# Side-chain replacements in a nanobody directed at a site-specific integrase

The starting design was a 116-residue nanobody modelled against a site-specific integrase from Alphaproteobacteria. Structures and binding effects were all evaluated by computer, and none was measured. Numbering runs sequentially along each chain, without an antibody scheme.

Target: MAGRQAKILTSGELRRLLAHTRRSPTPERDRVIVLLSVRAGLRACEIAGLDWSMVTDARGQVSNIIELRDAIAKKGSGRRIPIHPELSQALVKLAPKALRIGPVVRSLRGGGMRANSIVNWFSCAFHAIGADGCSSHSGRRTFVTAAAKAAHRAGASLRDVQLLAGHQSIETTQRYIDGDSRAQHRLVHTL

Starting design: EVQLVESGGGQVETGGSLRLSCQASGSTSSIQAMAWFRQRPGKEREFVATIRLRSGSTTYGSSVKGRFTISRDNAKSTVYLQMNSLKPEDTAVYYCYAVSRNFSSWGQGTQVTVSS

Modelled complex:
Amino acid sequence: MAGRQAKILTSGELRRLLAHTRRSPTPERDRVIVLLSVRAGLRACEIAGLDWSMVTDARGQVSNIIELRDAIAKKGSGRRIPIHPELSQALVKLAPKALRIGPVVRSLRGGGMRANSIVNWFSCAFHAIGADGCSSHSGRRTFVTAAAKAAHRAGASLRDVQLLAGHQSIETTQRYIDGDSRAQHRLVHTL
Amino acid sequence: EVQLVESGGGQVETGGSLRLSCQASGSTSSIQAMAWFRQRPGKEREFVATIRLRSGSTTYGSSVKGRFTISRDNAKSTVYLQMNSLKPEDTAVYYCYAVSRNFSSWGQGTQVTVSS
């Protein structure tokens, strides 16, 4: 059952995963793979389908928003995701403006990486860093969990988390949160 | 696919000039951009210059802007790097790179050595 429902990443596991990317033949690409998962919540198929046109403006500058199109999103769950500063910096470093063409994540042979190759990349990376029970879904689950925990502090609602995650049902998003008795006390006292 | 062959490397004194060529063969009509990168001794590969083949639009790395010029000859499927006012720190292996939606490809590299 563990492999079917991926663990979220601890901060130590994320640190080790990012360190692992620095030893890769393609360190800039692999760092972007990780950050698309952890900082933008993209699924493996969405990472594979991500095109530079979805993360750049008309002049080829990295924008402040990912425009994830329905065609590449699972079940047509296209959405707009603000780009985290770490991810923005990684995208800028990945390619010069004039070379931001086609797939953001390319295989060593030069075409776009396929979704199963990204799944396998995560599997091998997690094995190498000793993060058993983690998979290509772990970064996305970490993103959604962190967003749900931070939503109130950011002035956002569970609906905002749902939209970022591309969940069709709010019930799916609700699985990422627990009741918080301190927050409940604050809520009642605000009425 | 696309094969890239660089030429024109060699040794030159400080202040001198060289012209590199990169000829593409294979599925060249699908190439959208070509570029030069270089790898200096003990350093990571770094961006030098790029050109969009349809528009002719160019971009340069900050260390070479004003001294190097990238140009193209689409009929010959060739790009050039004119390198002027060369400095010892320009000593590197220079690599040609081509990209389209469906592929990217590197050349084998050509050595440029700038002596003091």

The nanobody sat against target loops. Its Ala35, Phe37, Thr50 and Tyr97 surrounded target Leu99, while its Phe47 met Pro96 and its Gln32 met Ile101. In CDR2, Arg52 hydrogen-bonded to the backbone of target Ala98. In CDR3, Arg101 formed a salt bridge with target Asp51, and the backbone hydrogen-bonded to target Arg106 and Gly110. Each step was compared with the reference, the best design up to that point.

## Step 1: R52F/R101E

R52F/R101E was predicted to render the binder far less potent than the reference. No reliable pose emerged. Phenylalanine cannot reproduce arginine's hydrogen bond to target Ala98, and glutamate would probably repel target Asp51, but the effects were not separated.

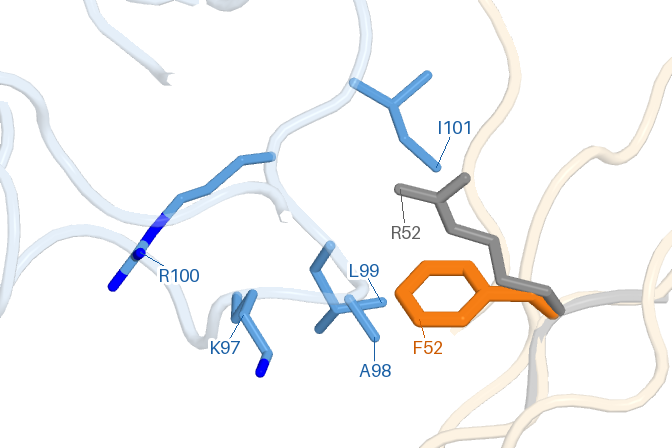
R52F laid onto the earlier design's pose near target Ala98 and Ile101, with the old side chain gray, the new one orange and target residues blue. The close-ups each come from a single predicted structure, whose polar contacts are dashed; the text counts only contacts that most of the models share.

## Step 2: S57T

Under S57T, the modelled interface became neither appreciably stronger nor weaker. Neither residue at this CDR2 position touched the target consistently, so the extra methyl group presumably had nothing to engage. Ser57 was kept.

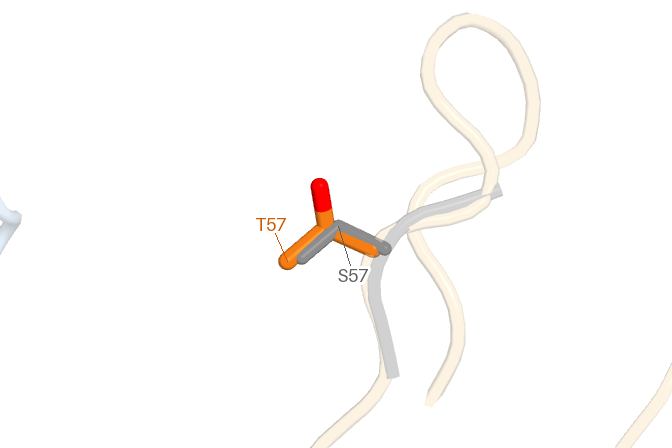
S57T, with no target residue close enough to be drawn.

## Step 3: S104T

S104T made predicted binding stronger. In CDR3, serine had shared a backbone hydrogen bond with target Gly110, whereas threonine packed against Gly110 and Arg106. Its methyl group may have supplied useful nonpolar contact. This variant became the reference.

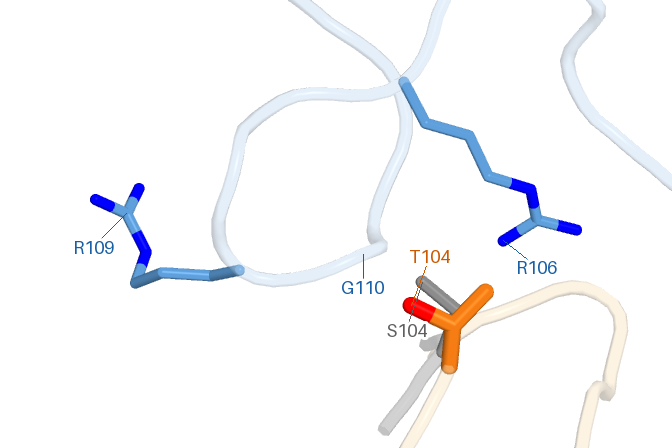
S104T beside target Arg106, Arg109 and Gly110.

## Step 4: T50F/R52Y

For T50F/R52Y, computed affinity declined sharply. Both original CDR2 residues had contacted target Ala98, and the variant could not be placed confidently. The aromatic rings may have crowded that part of the loop.

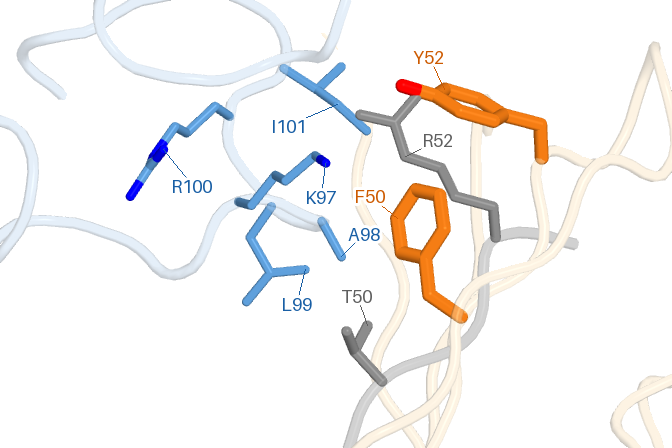
T50F/R52Y near target Ala98, Leu99 and Ile101.

## Step 5: V99I/N102Y

V99I/N102Y was predicted to render the binder more potent. Binder Ile99 kept valine's contact with target Ile101 and also reached Arg106. Tyr102, like the asparagine before it, only grazed target Arg106, Gly110 and Gly111. The contacts pointed to isoleucine's extra carbon, although neither replacement was tested alone. Both were carried forward.

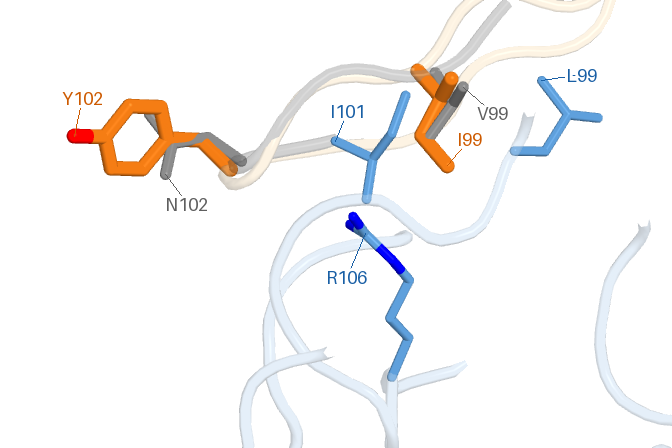
V99I/N102Y near target Leu99, Ile101 and Arg106.

## Step 6: F103Y/T104Y

Under F103Y/T104Y, the modelled interface became much weaker. Binder position 103 remained peripheral, and Tyr104 lay against target Arg106 and Gly110 as threonine had. However, binder Thr50 lost target Leu99, and binder Ile99 lost target Ile101. The added bulk in CDR3 may have shifted the nanobody away from these hydrophobic residues.

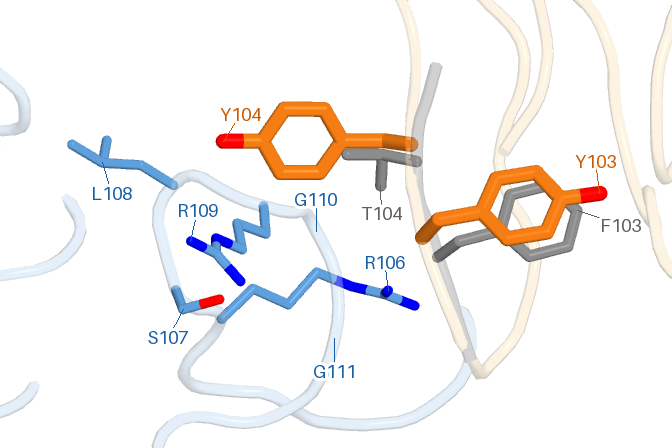
F103Y/T104Y along target Arg106 to Gly111.

## Step 7: Y97I/T104Y

Y97I/T104Y made predicted binding far weaker. No dependable pose was found. The pair removed the ring that had rested on target Leu99 and again put a large side chain at binder position 104, either of which could have been responsible.

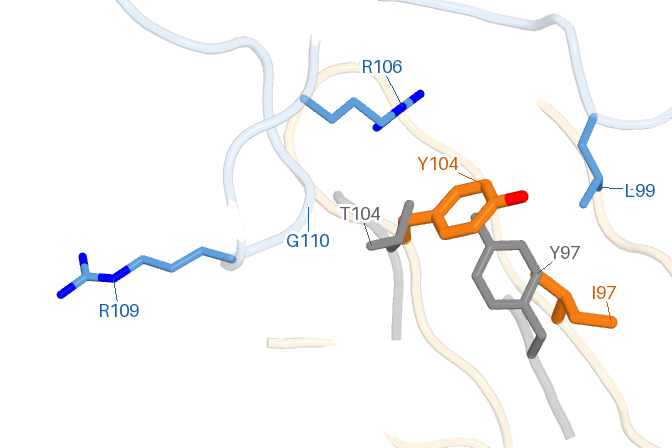
Y97I/T104Y with target Leu99, Arg106 and Gly110.

## Step 8: Y97S/Y102R

For Y97S/Y102R, computed affinity fell steeply. Binder Ser97 did not maintain tyrosine's contact with target Leu99, and Arg102 stayed at the margin. Binder Ile99 picked up target Leu99, but both it and Thr104 lost target Arg106. This suggested that CDR3 had rearranged around the space left by the ring.

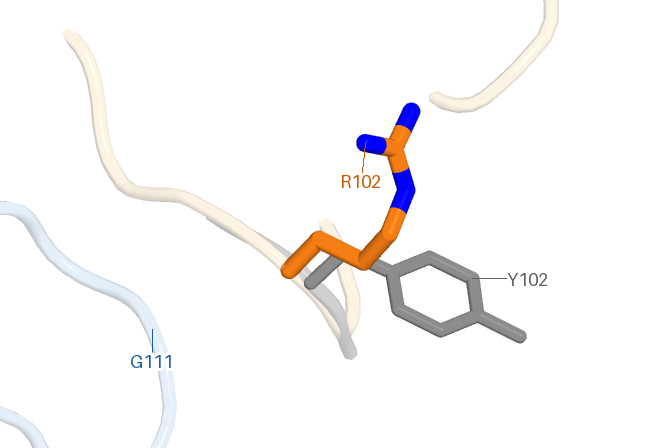
Y102R beside target Gly111.

## Step 9: I99L

I99L was predicted to render the binder less potent. Leucine still contacted target Ile101 and Arg106, and binder Tyr102 and Thr104 even gained backbone hydrogen bonds to target Gly111 and Arg109, respectively. The contacts therefore did not explain the decline, though isoleucine's branching near the backbone may fit better here.

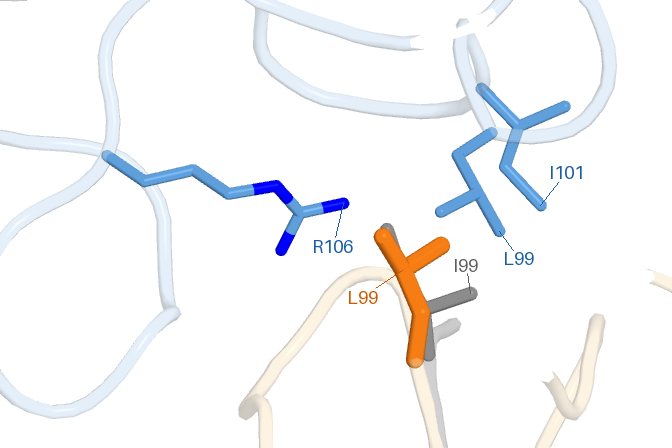
I99L near target Leu99, Ile101 and Arg106.

## Step 10: R52H/T59P

Under R52H/T59P, the modelled interface became stronger. In CDR2, histidine preserved the hydrogen bond to the backbone of target Ala98 and packed against that residue instead of Ile101. Proline turned threonine's glancing contact with Ala98 into firm packing, and binder Phe37 gained target Pro96. These compact side chains may have let the loop sit closer. The pair was adopted into the reference.

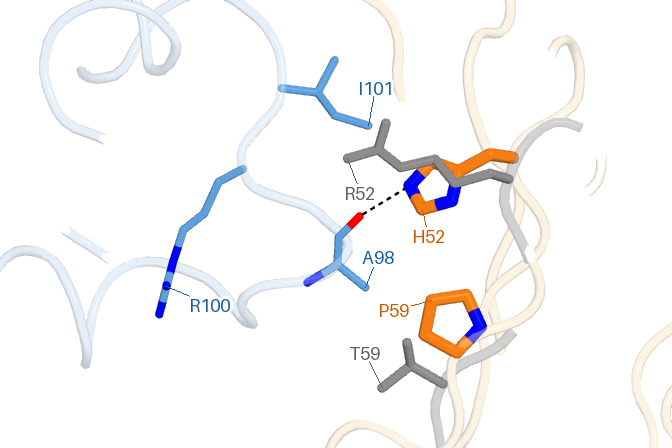
R52H/T59P near target Ala98, Arg100 and Ile101.

## Step 11: I99S/T104I

I99S/T104I made predicted binding much weaker. The small, polar Ser99 only brushed target Ile101 and Arg106, while Ile104 kept threonine's partners. Binder Arg101 gained contacts with target Pro103 and Gly112, but binder Ala35 lost target Leu99, and Phe37 and Phe47 lost target Pro96. The nanobody appeared to have tipped away from the hydrophobic patch.

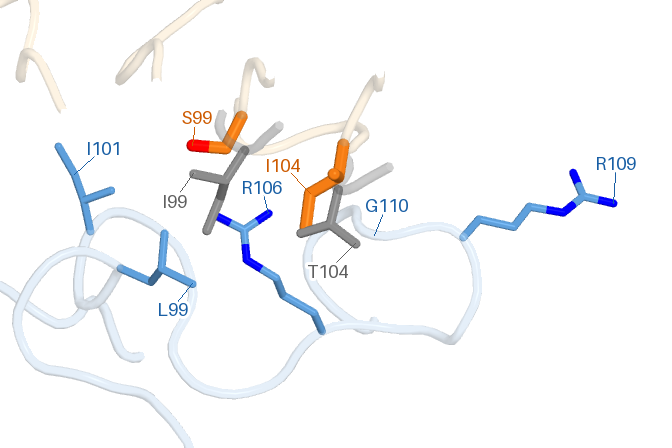
I99S/T104I with target Ile101, Arg106 and Gly110.

## Step 12: S100R/R101K

For S100R/R101K, computed affinity dropped substantially. Binder position 100 lost its backbone hydrogen bond to target Arg106, possibly because the positive side chains repelled each other. Lys101 kept arginine's charge but not its salt bridge to target Asp51, perhaps lacking the necessary reach and geometry.

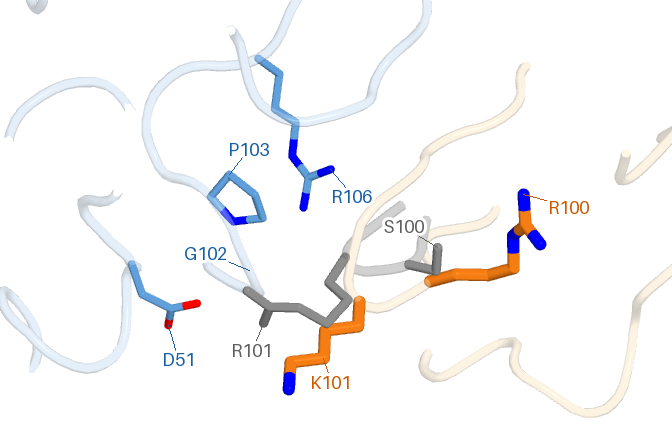
S100R/R101K near target Asp51, Gly102, Pro103 and Arg106.

## Step 13: H52M

H52M was predicted to leave the binder about as potent as the reference. Methionine gave up the hydrogen bond to target Ala98 and only skimmed Ala98 and Ile101. That bond thus seemed dispensable in this design, although His52 was retained.

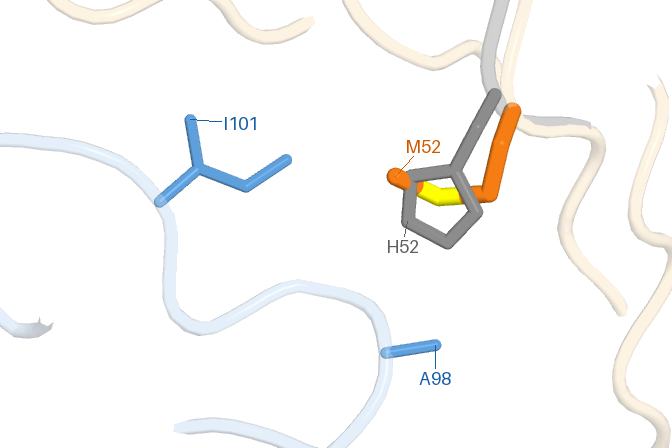
H52M beside target Ala98 and Ile101.

## Step 14: I99G/F103Y

Under I99G/F103Y, the modelled interface became far weaker. The pose was too uncertain to interpret. Glycine removed the side chain that had spanned target Ile101 and Arg106 and may have loosened CDR3, but a cost from the new hydroxyl at peripheral binder position 103 could not be excluded.

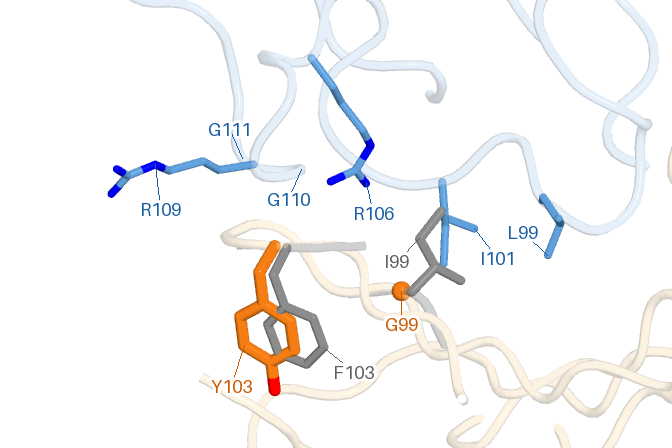
I99G/F103Y with target Ile101, Arg106 and Arg109 to Gly111.

## Step 15: T50V/S100W

T50V/S100W made predicted binding much weaker. No convincing pose remained. Valine matches threonine's size beside target Ala98 and Leu99 but lacks its hydroxyl, while tryptophan is far larger than the serine next to target Arg106. Crowding by tryptophan was a plausible cause, though untested on its own.

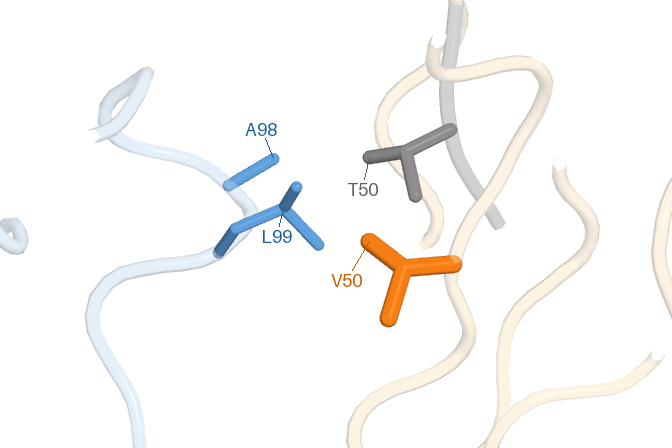
T50V beside target Ala98 and Leu99.

## Step 16: P59T/I99V

For P59T/I99V, computed affinity declined markedly. Both replacements restored starting residues. Binder Thr59 still contacted target Ala98, while Val99 kept target Ile101 but no longer reached Arg106. The result supported the Pro59 and Ile99 combination without dividing the credit.

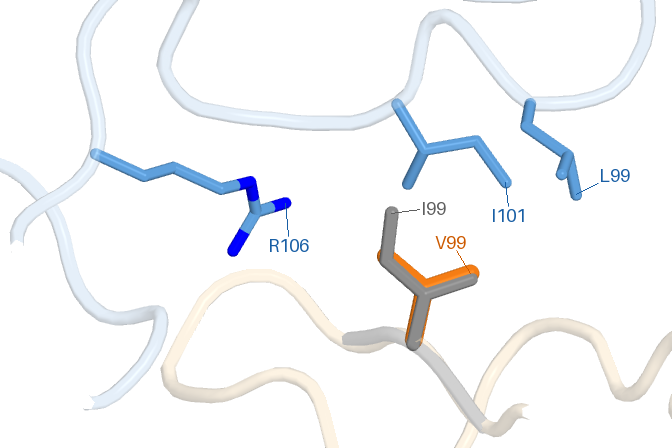
I99V near target Leu99, Ile101 and Arg106.

## Step 17: I99L/S100D

I99L/S100D was predicted to render the binder less potent. Leucine kept isoleucine's partners, and binder Thr104 again gained a backbone hydrogen bond to target Arg109. Asp100 preserved the backbone hydrogen bond to target Arg106 but formed no salt bridge. The decline resembled that of I99L alone, suggesting that aspartate changed little.

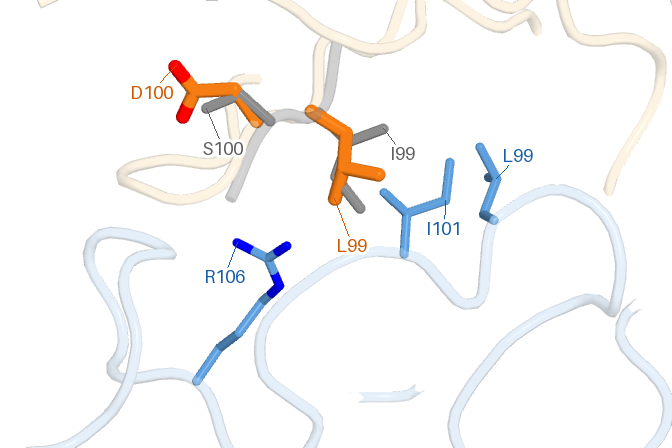
I99L/S100D near target Leu99, Ile101 and Arg106.

## Final design and target preferences

The best design came from step 10 and carried R52H/T59P/V99I/N102Y/S104T. Its predicted binding was far stronger than that of the starting design.

Final design: EVQLVESGGGQVETGGSLRLSCQASGSTSSIQAMAWFRQRPGKEREFVATIHLRSGSTPYGSSVKGRFTISRDNAKSTVYLQMNSLKPEDTAVYYCYAISRYFTSWGQGTQVTVSS

Its confidently modelled interface also included a salt bridge from binder Glu1 to target Arg109 and a backbone hydrogen bond from binder Tyr102 to target Gly111.

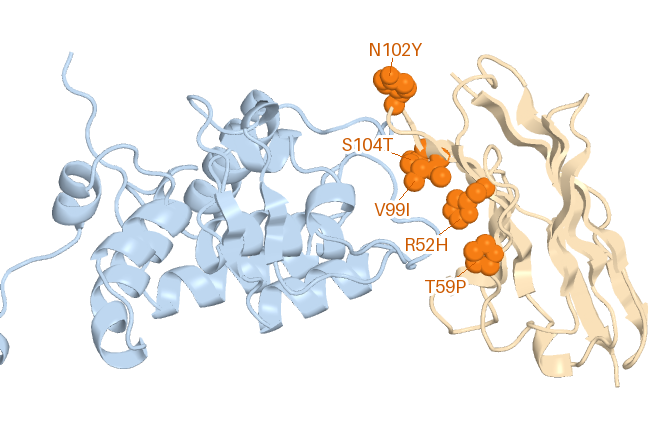
The final complex, with the target pale blue, the binder pale orange and side chains that differ from the start as orange spheres.

The predictions favored a snug, largely nonpolar enclosure of target Pro96, Ala98 and Leu99, built from binder Ala35, Phe37, Phe47, Thr50, Pro59 and Tyr97. Binder position 52 accepted histidine or methionine, and serine and threonine were interchangeable at position 57, away from the target.

In CDR3, they favored isoleucine at 99 to span target Ile101 and Arg106, a small residue at 100 with its backbone bonded to Arg106, arginine at 101 for target Asp51, and threonine at 104 against target Arg106 and Gly110.

They disfavored leucine at binder position 99, even when it brought extra backbone hydrogen bonds. On the less certain evidence of paired replacements, they also argued against shrinking binder residues 97 or 99, replacing Arg101, adding a hydroxyl to Phe103, placing phenylalanine or tyrosine at 52, and putting bulky side chains at 50, 100 or 104.